User: How can a small helical binder cover a site where greasy side chains lie among acids and other polar groups? My target is the head-closure protein, and my binder is an 80-residue minibinder.

Target sequence: MKLYYLPATHECVTSAQANTVELTEDDTALWIGETLPKGKILKSGAYPFVLVDDPSINLQEHLWVVEELKYANVQVTYHEDNSTRPDGSSRATSSEAEWRRYRVLLQNYTSQTDDGLIIVNGKQRPSRPV

Starting binder: QEYEPLDRRARRRVERLKGSDPILGSQYNELIRIEREIALLEEYFAVDPNASPAVRERYEAAQREYAAVRRKIERSLASQ

In silico complex, binder last:
Amino acid sequence: MKLYYLPATHECVTSAQANTVELTEDDTALWIGETLPKGKILKSGAYPFVLVDDPSINLQEHLWVVEELKYANVQVTYHEDNSTRPDGSSRATSSEAEWRRYRVLLQNYTSQTDDGLIIVNGKQRPSRPV
Amino acid sequence: QEYEPLDRRARRRVERLKGSDPILGSQYNELIRIEREIALLEEYFAVDPNASPAVRERYEAAQREYAAVRRKIERSLASQ
């Protein structure tokens, strides 16, 4: 089946129409997702097709950072307060210095542009101190 | 409600038909991507009180895109 791409609306139809582009076999494989790389989507309205990062993946990484910062902040607070359980054991793990370093790694792992675009600056998520 | 979701009956119909209809399949994949983006943005607003106005605008744009894709799917189903 031949697909025809309409850039104006970022959709395909099965018959040639005004302002459509007939997709090649390679284009069709990209459009249906068969050859689309993980973490990529097709840029809306662009032909020839352009691969761009899936913005929801970057947003997901940023949400993870936000939740991890909350956890790291609690650990820093436990160290500052010498927080102990009723049995005398510490609530804090690792060291305060290690948790403060982890917070900085998290703060640098994602960033946000002035227009709300999330950028992931690292190849992998930072790891909690041991 | 800030947007109207594709109703459950229509979703089941799309799930049955998408394997033999690549246009409907791609429309549904787009709807699912937008649903994920909306859900993530709603979670973001719940956990980050300093969300910028630009991120709010992105959320509103995603809702408009969702509605547009939903209508495309509904037209495709009606033409079956």
């Amino acid at each position: 089946m031949k697909l025809y791409y309409l850039p104006a609306t970022h959709e395909c139809v099965t018959s040639a129409q005004a302002n459509t582009v007939e997709l090649t076999e390679d284009d069709t494989a990209l459009w249906i997702g068969e050859t689309l790389p993980k973490g990529k989507i097709l840029k809306s309205g662009a032909y020839p097709f352009v691969l761009v990062d899936d913005p929801s993946i970057n947003l997901q990484e940023h949400l993870w950072v936000v939740e991890e910062l909350k956890y790291a902040n609690v650990q820093v607070t436990y160290h500052e307060d010498n927080s102990t359980r009723p049995d005398g054991s510490s609530r804090a793990t690792s060291s305060e210095a290690e948790w403060r370093r982890y917070r900085v790694l998290l703060q640098n792992y994602t960033s946000q542009t002035d227009d709300g675009l999330i950028i992931v600056n690292g190849k992998q998520r930072p790891s909690r101190p041991v | 409600q800030e947007y109207e979701p594709l109703d459950r009956r229509a979703r089941r119909r799309v799930e049955r038909l998408k394997g033999s209809d690549p246009i409907l399949g791609s429309q549904y994949n787009e709807l699912i991507r937008i649903e994920r983006e909306i859900a993530l943005l709603e979670e973001y607003f719940a956990v980050d009180p300093n969300a910028s106005p630009a991120v709010r605008e992105r959320y509103e744009a995603a809702q408009r895109e969702y509605a547009a894709v939903r209508r495309k799917i509904e037209r495709s189903l009606a033409s079956q």

Expert: It has to bury nonpolar surface while giving polar groups partners or access to water. At the start, binder helix 2 runs across the target from around L3 and W31 to the helix bearing L59, L63 and V66, while helix 3 reaches target E11 and D115. Every structure and verdict here comes from computation, not measurement. Each step is compared with the baseline, the best design so far.

User: I can only afford edits that improve binding. Does S to H at position 26, with S to Q at position 79, qualify?

Expert: It qualifies; predicted binding goes up. On helix 2, H26 still rests against target W31, though it gives up serine's hydrogen bond. Position 79, on helix 3, has no lasting contact either way. Elsewhere, binder P22 meets target L3 and binder R36 hydrogen-bonds to target Q60, while binder R58 loses its bond to the target G116 backbone. A ring may suit the flat tryptophan, but neither edit is tested alone. Both enter the baseline.

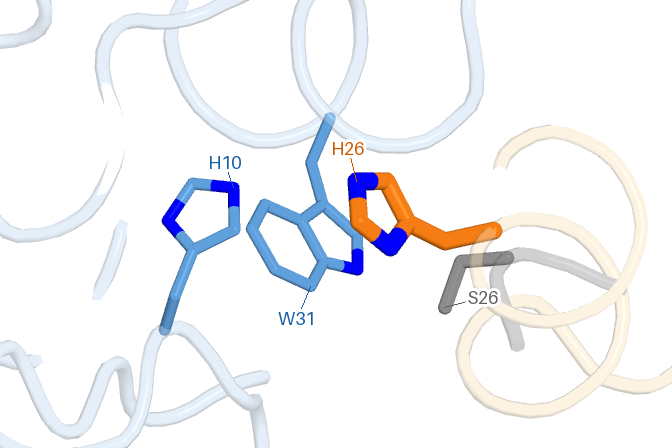
S to H at position 26, with the old side chain gray, the new one orange, and target H10 and W31 blue. These views use one predicted model apiece and draw its polar contacts as dashes; only those that persist from model to model count as bonds in the text.

User: Will I to E at position 23, with R to P at position 33, let the binder engage more strongly?

Expert: No, far less strongly in the prediction. These helix 2 residues normally cover separate patches: I23 meets target L3, C12 and V13, and R33 meets target I41 and D54. The variant has no reliable placement. A charge in a greasy patch or a proline in a helix could each be responsible.

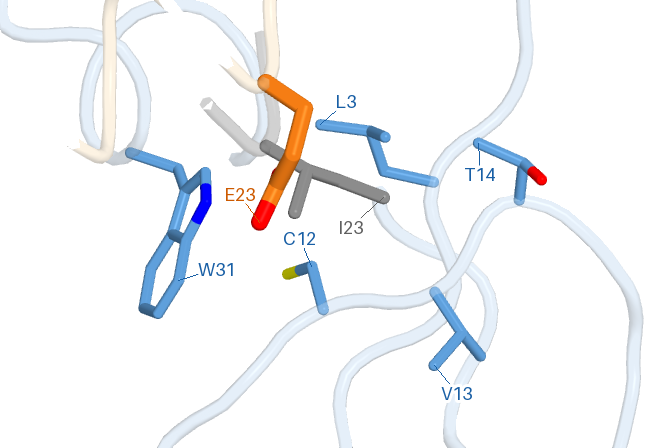
I to E at position 23, beside target L3, C12 and V13.

User: K to H at position 72: good idea or bad idea for binding?

Expert: Bad idea; computed binding drops. K72, on helix 3, forms a salt bridge with target E11, and with histidine the binder's position becomes uncertain. Histidine is shorter and mostly neutral, so it probably cannot maintain that pairing.

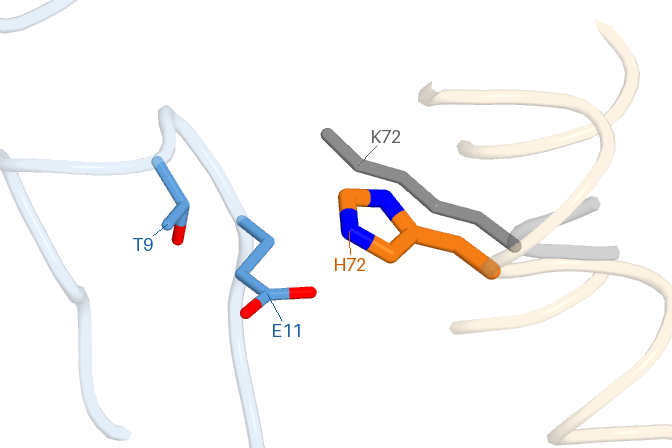
K to H at position 72, near target T9 and E11.

User: Is the version with R to K at position 36 a better binder than the baseline?

Expert: No, they are predicted to be on par. R36, on helix 2, hydrogen-bonds to target Q60, whereas lysine only grazes target S56. That bond seems dispensable, at least when the charge is kept. The baseline retains arginine.

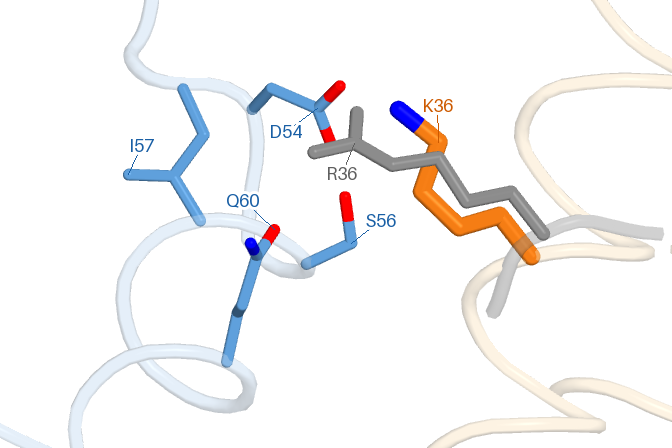
R to K at position 36, near target S56 and Q60.

User: Does R to Q at position 33, with L to A at position 40, make this a better binder?

Expert: No, a far worse one by prediction, with no dependable bound structure. L40, on helix 2, nestles among target S56, L59, Q60 and L63, a space alanine is probably too small to fill. Glutamine also removes the positive charge beside target D54, so the blame cannot be assigned to either edit.

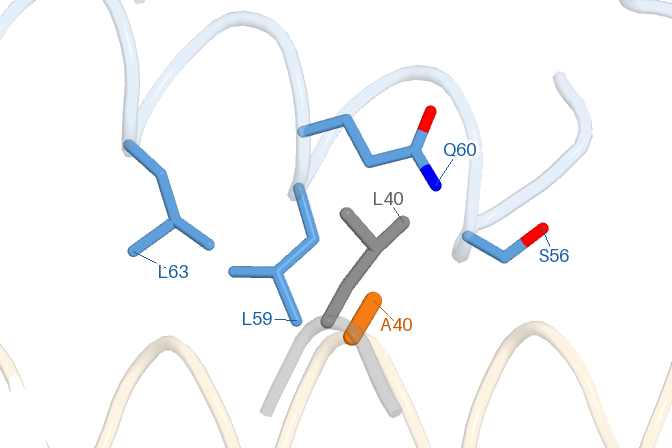
L to A at position 40, among target S56, L59, Q60 and L63.

User: Does L to V at position 41, with A to L at position 54, qualify as an improvement?

Expert: It doesn't; predicted binding falls sharply. Binder L41, on helix 2, leans on target L59, and binder A54, on helix 3, sits against target D115. The variant cannot be placed with confidence. Valine may fall short of its partner, or leucine may crowd the target loop.

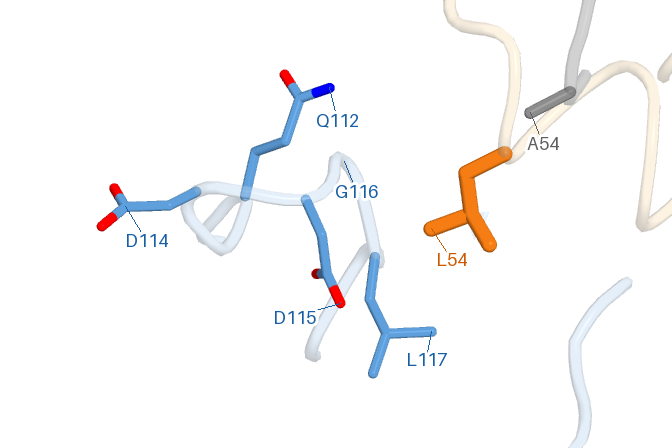
A to L at position 54, by target D114, D115 and G116.

User: Will V to Q at position 47 give a stronger hold on the target?

Expert: No, a weaker one is predicted. V47, on helix 2, lies against target V66 and E67. With glutamine, no trustworthy arrangement emerges, so it is only an inference that a compact nonpolar group fits here better than a long polar one.

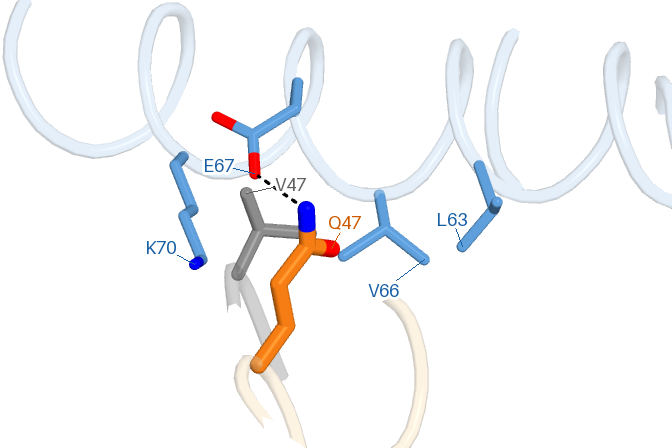
V to Q at position 47, near target V66, E67 and K70.

User: V to M at position 55, with R to Q at position 58: good idea or bad?

Expert: Good idea; predicted affinity rises. Both lie on helix 3. V55 brushes target Q112 and G116, while M55 brushes target L59 and Q112. R58 has no steady partner, while Q58 lightly touches target P55 and L59. Farther along, binder R75 gains a salt bridge with target E11. The faint local contacts don't explain the gain or separate the edits. Both are carried forward.

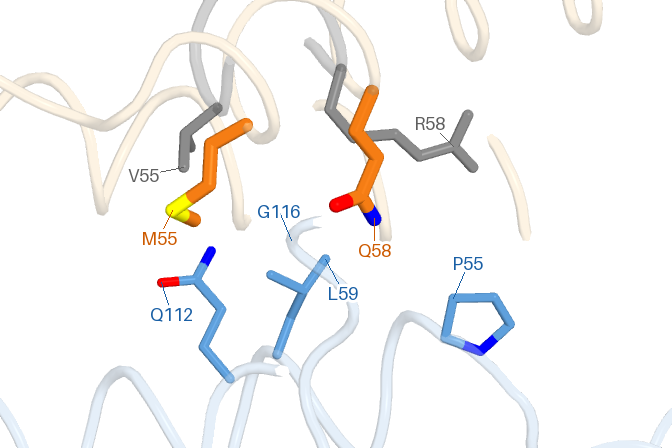
V to M at position 55 and R to Q at position 58, with target P55, L59, Q112 and G116.

User: Is the version with R to V at position 33 and V to Q at position 47 better than this baseline?

Expert: No, it is modelled as a poorer binder. Valine scarcely reaches target I41 and D54, where arginine lies snugly. Q47 trades packing against target V66 for a hydrogen bond to target E67. That bond apparently does not repay the combined losses.

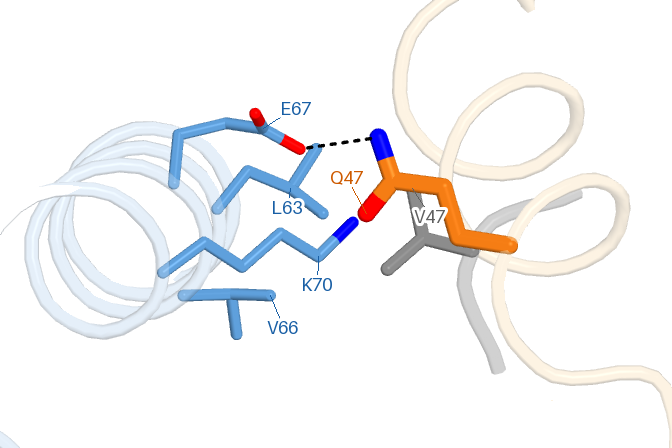
V to Q at position 47, alongside target V66 and E67.

User: Does E to K at position 37 make this a better binder?

Expert: No, a worse one, as computed. On helix 2, glutamate skims target P55, S56 and L59, and lysine still skims S56 and L59, which explains little. Elsewhere, binder E30 loses its hydrogen bond to target H10, binder K72 its bond to the target T9 backbone, and binder R75 its salt bridge to target E11. Binder S52, Q58 and K72 gain polar links to target Q112, D115 and E11, respectively. The reversed charge may shift how the whole binder sits.

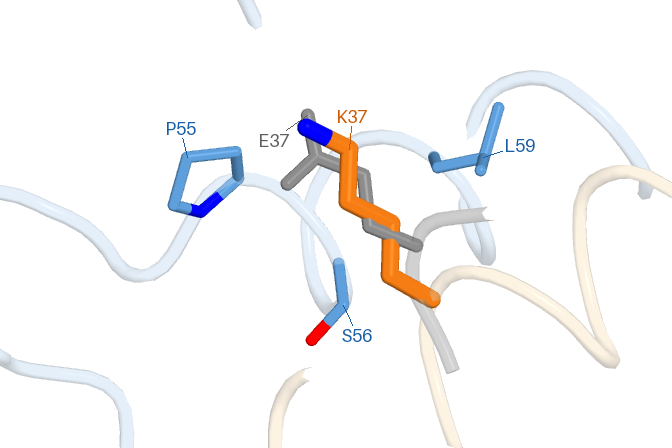
E to K at position 37, near target P55, S56 and L59.

User: Does R to E at position 33 earn a place in my budget?

Expert: It doesn't; expected binding goes down steeply. Arginine lies against target I41 and D54, and glutamate leaves the complex without a credible geometry. Repulsion from D54 is a likely cause. A preference for a long, positive side chain would also fit the paired edits that put proline, glutamine or valine here.

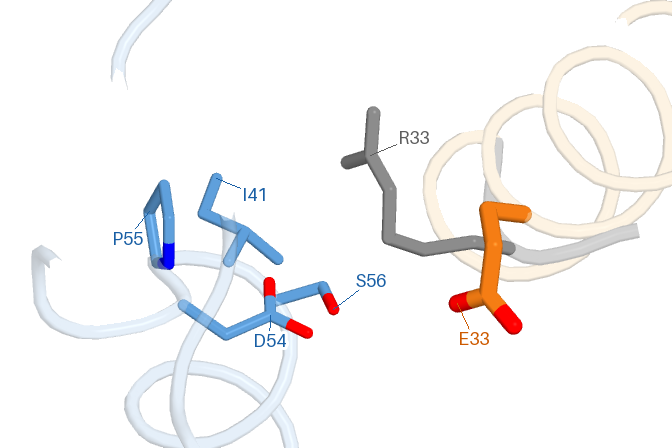
R to E at position 33, beside target I41 and D54.

User: Will I to F at position 23 let the binder engage more strongly?

Expert: No, much less strongly, the prediction says. Isoleucine fits against target L3, C12 and V13, whereas the phenylalanine variant finds no convincing placement. Being nonpolar seems insufficient, and the ring may be too bulky for this patch.

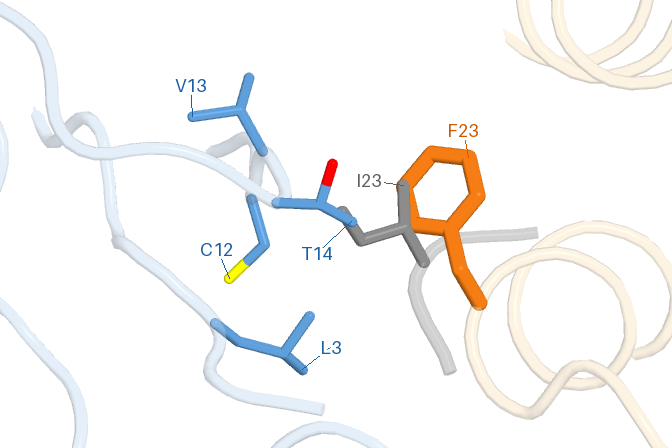
I to F at position 23, with target L3, C12, V13 and T14.

User: Is E to P at position 30 a good or bad idea?

Expert: Bad idea; modelled binding drops a long way. E30 hydrogen-bonds to target H10, and the variant's bound arrangement is uncertain. Proline cannot supply that side-chain bond and lacks the backbone NH a helix relies on, so it may also distort helix 2.

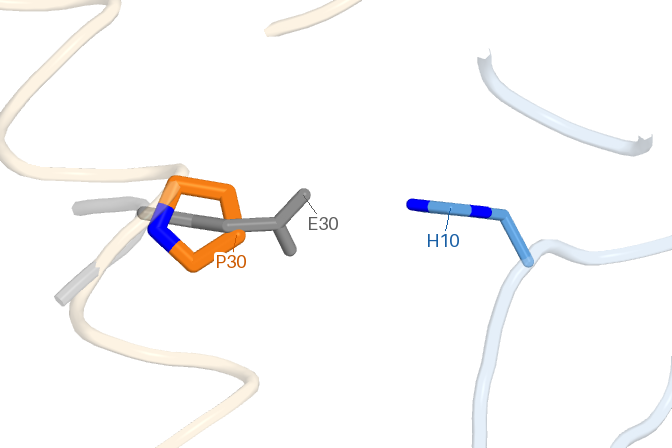
E to P at position 30, next to target H10.

User: Is the version with L to F at position 41 a better binder than the baseline?

Expert: Yes, it is predicted to be far better. Phenylalanine has the same partner as leucine, target L59. Meanwhile, binder S52, in a loop, gains a hydrogen bond to target Q112, and binder A54 and M55 settle against target D115 and I118, respectively. The larger ring may fill space better and help seat the neighbouring helix, consistent with the poor showing of the pair containing valine here. F41 joins the baseline.

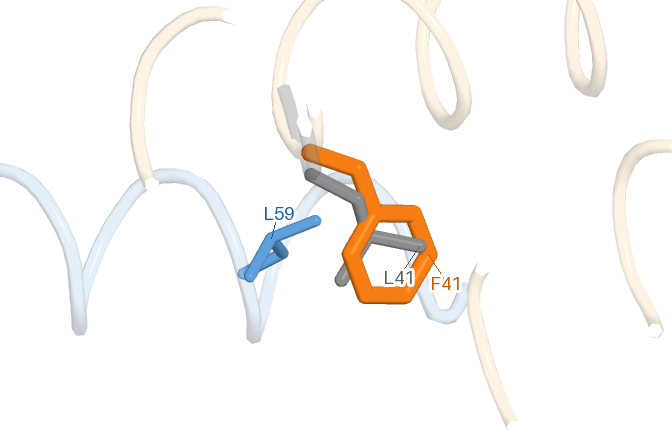
L to F at position 41, beside target L59.

User: Does A to G at position 54 improve the binder?

Expert: No, predicted binding is about the same. Alanine rests on target D115, while glycine only grazes target D114, D115 and G116, and binder M55 picks up contact with target L59. The methyl group appears to matter little. Alanine stays.

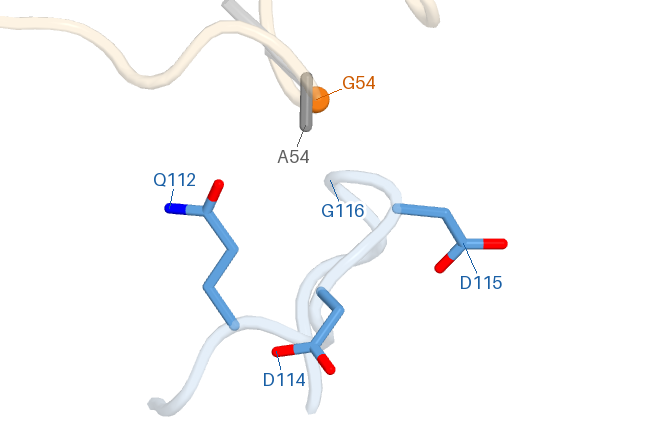
A to G at position 54, by target D114, D115 and G116.

User: Does V to M at position 47, with A to H at position 54, qualify?

Expert: It doesn't; computed binding goes down. V47 now touches target E67 and hydrogen-bonds through its backbone to target K70. Methionine spreads over target L63, V66 and E67 but lacks that bond. H54 keeps contact with target D115 and adds a bond to the target D114 backbone. Other contacts appear, including binder L40 with target L63, but binder S52, M55 and Q58 let go of target Q112, I118 and L117. The extra bulk from either edit may unseat that region.

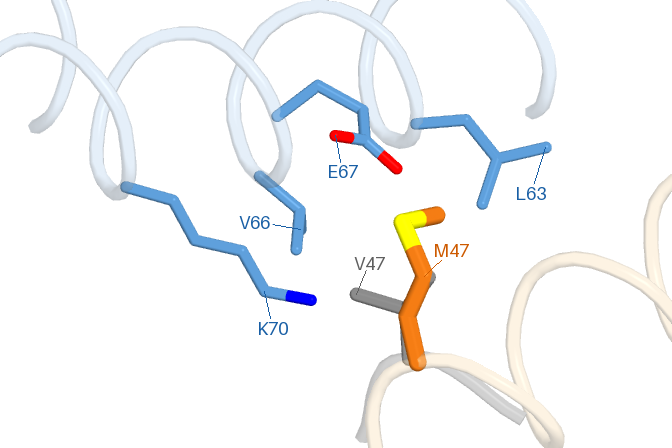
V to M at position 47, with target L63, V66, E67 and K70.

User: Will Q to E at position 63, with S to Q at position 76, make it engage more strongly?

Expert: No, about as strongly in the prediction. Neither helix 3 position has a lasting target contact before or after, which probably explains the tie, although binder I23 loses touch with target L3. Neither edit is kept.

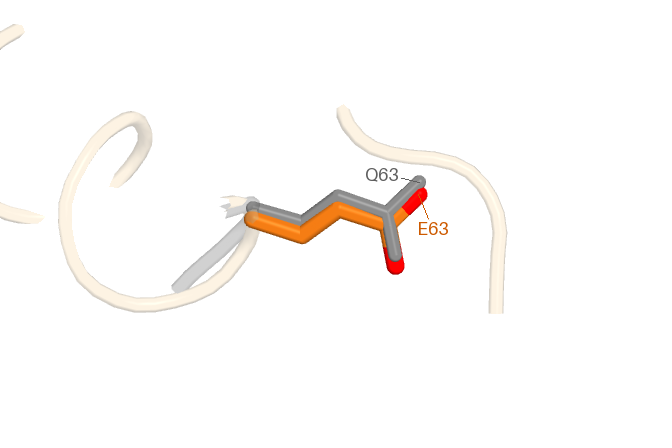
Q to E at position 63, with no target residue near enough to draw.

User: Which design comes out best overall?

Expert: The one carrying H26, F41, M55, Q58 and Q79. It is predicted to bind far better than the start, and its interface is modelled with confidence.

Final binder: QEYEPLDRRARRRVERLKGSDPILGHQYNELIRIEREIALFEEYFAVDPNASPAMREQYEAAQREYAAVRRKIERSLAQQ

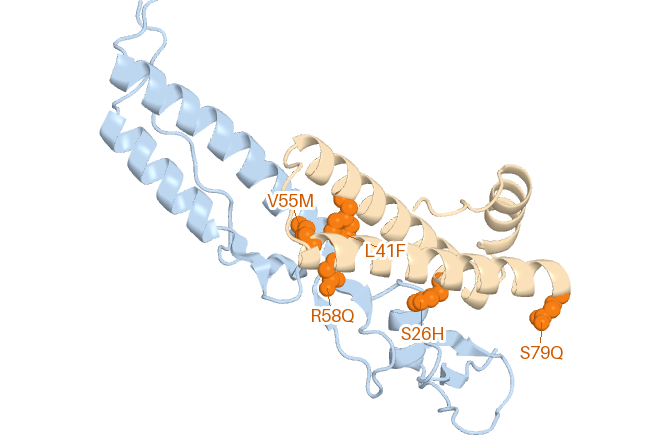
The whole final complex, with the target pale blue, the binder pale orange, and side chains that differ from the start as orange spheres.

User: So what does this target want from a binder?

Expert: The predictions favor nonpolar side chains sized to their patches along helix 2: isoleucine at 23 against target L3, C12 and V13, phenylalanine at 41 against target L59, and compact valine at 47 beside target E67. Binder L40 and Y44 also cover that target helix, though L40 is edited only in a pair and Y44 is untested.

They also favor long, positive side chains near target acids, with binder R33 by D54 and binder K72 and R75 by E11, while keeping glutamate at binder positions 30 and 37. Binder H26 meets target W31, and binder M55 and Q58 meet the target stretch from D115 to I118, but their individual contributions are unresolved. A small residue appears sufficient at binder position 54.

The predictions argue against an aromatic ring at 23, proline within helix 2, reversed charges at 33 or 37, histidine at 72 and longer side chains at 47. Bulk at 54 is suspect too, although that evidence comes only from paired edits.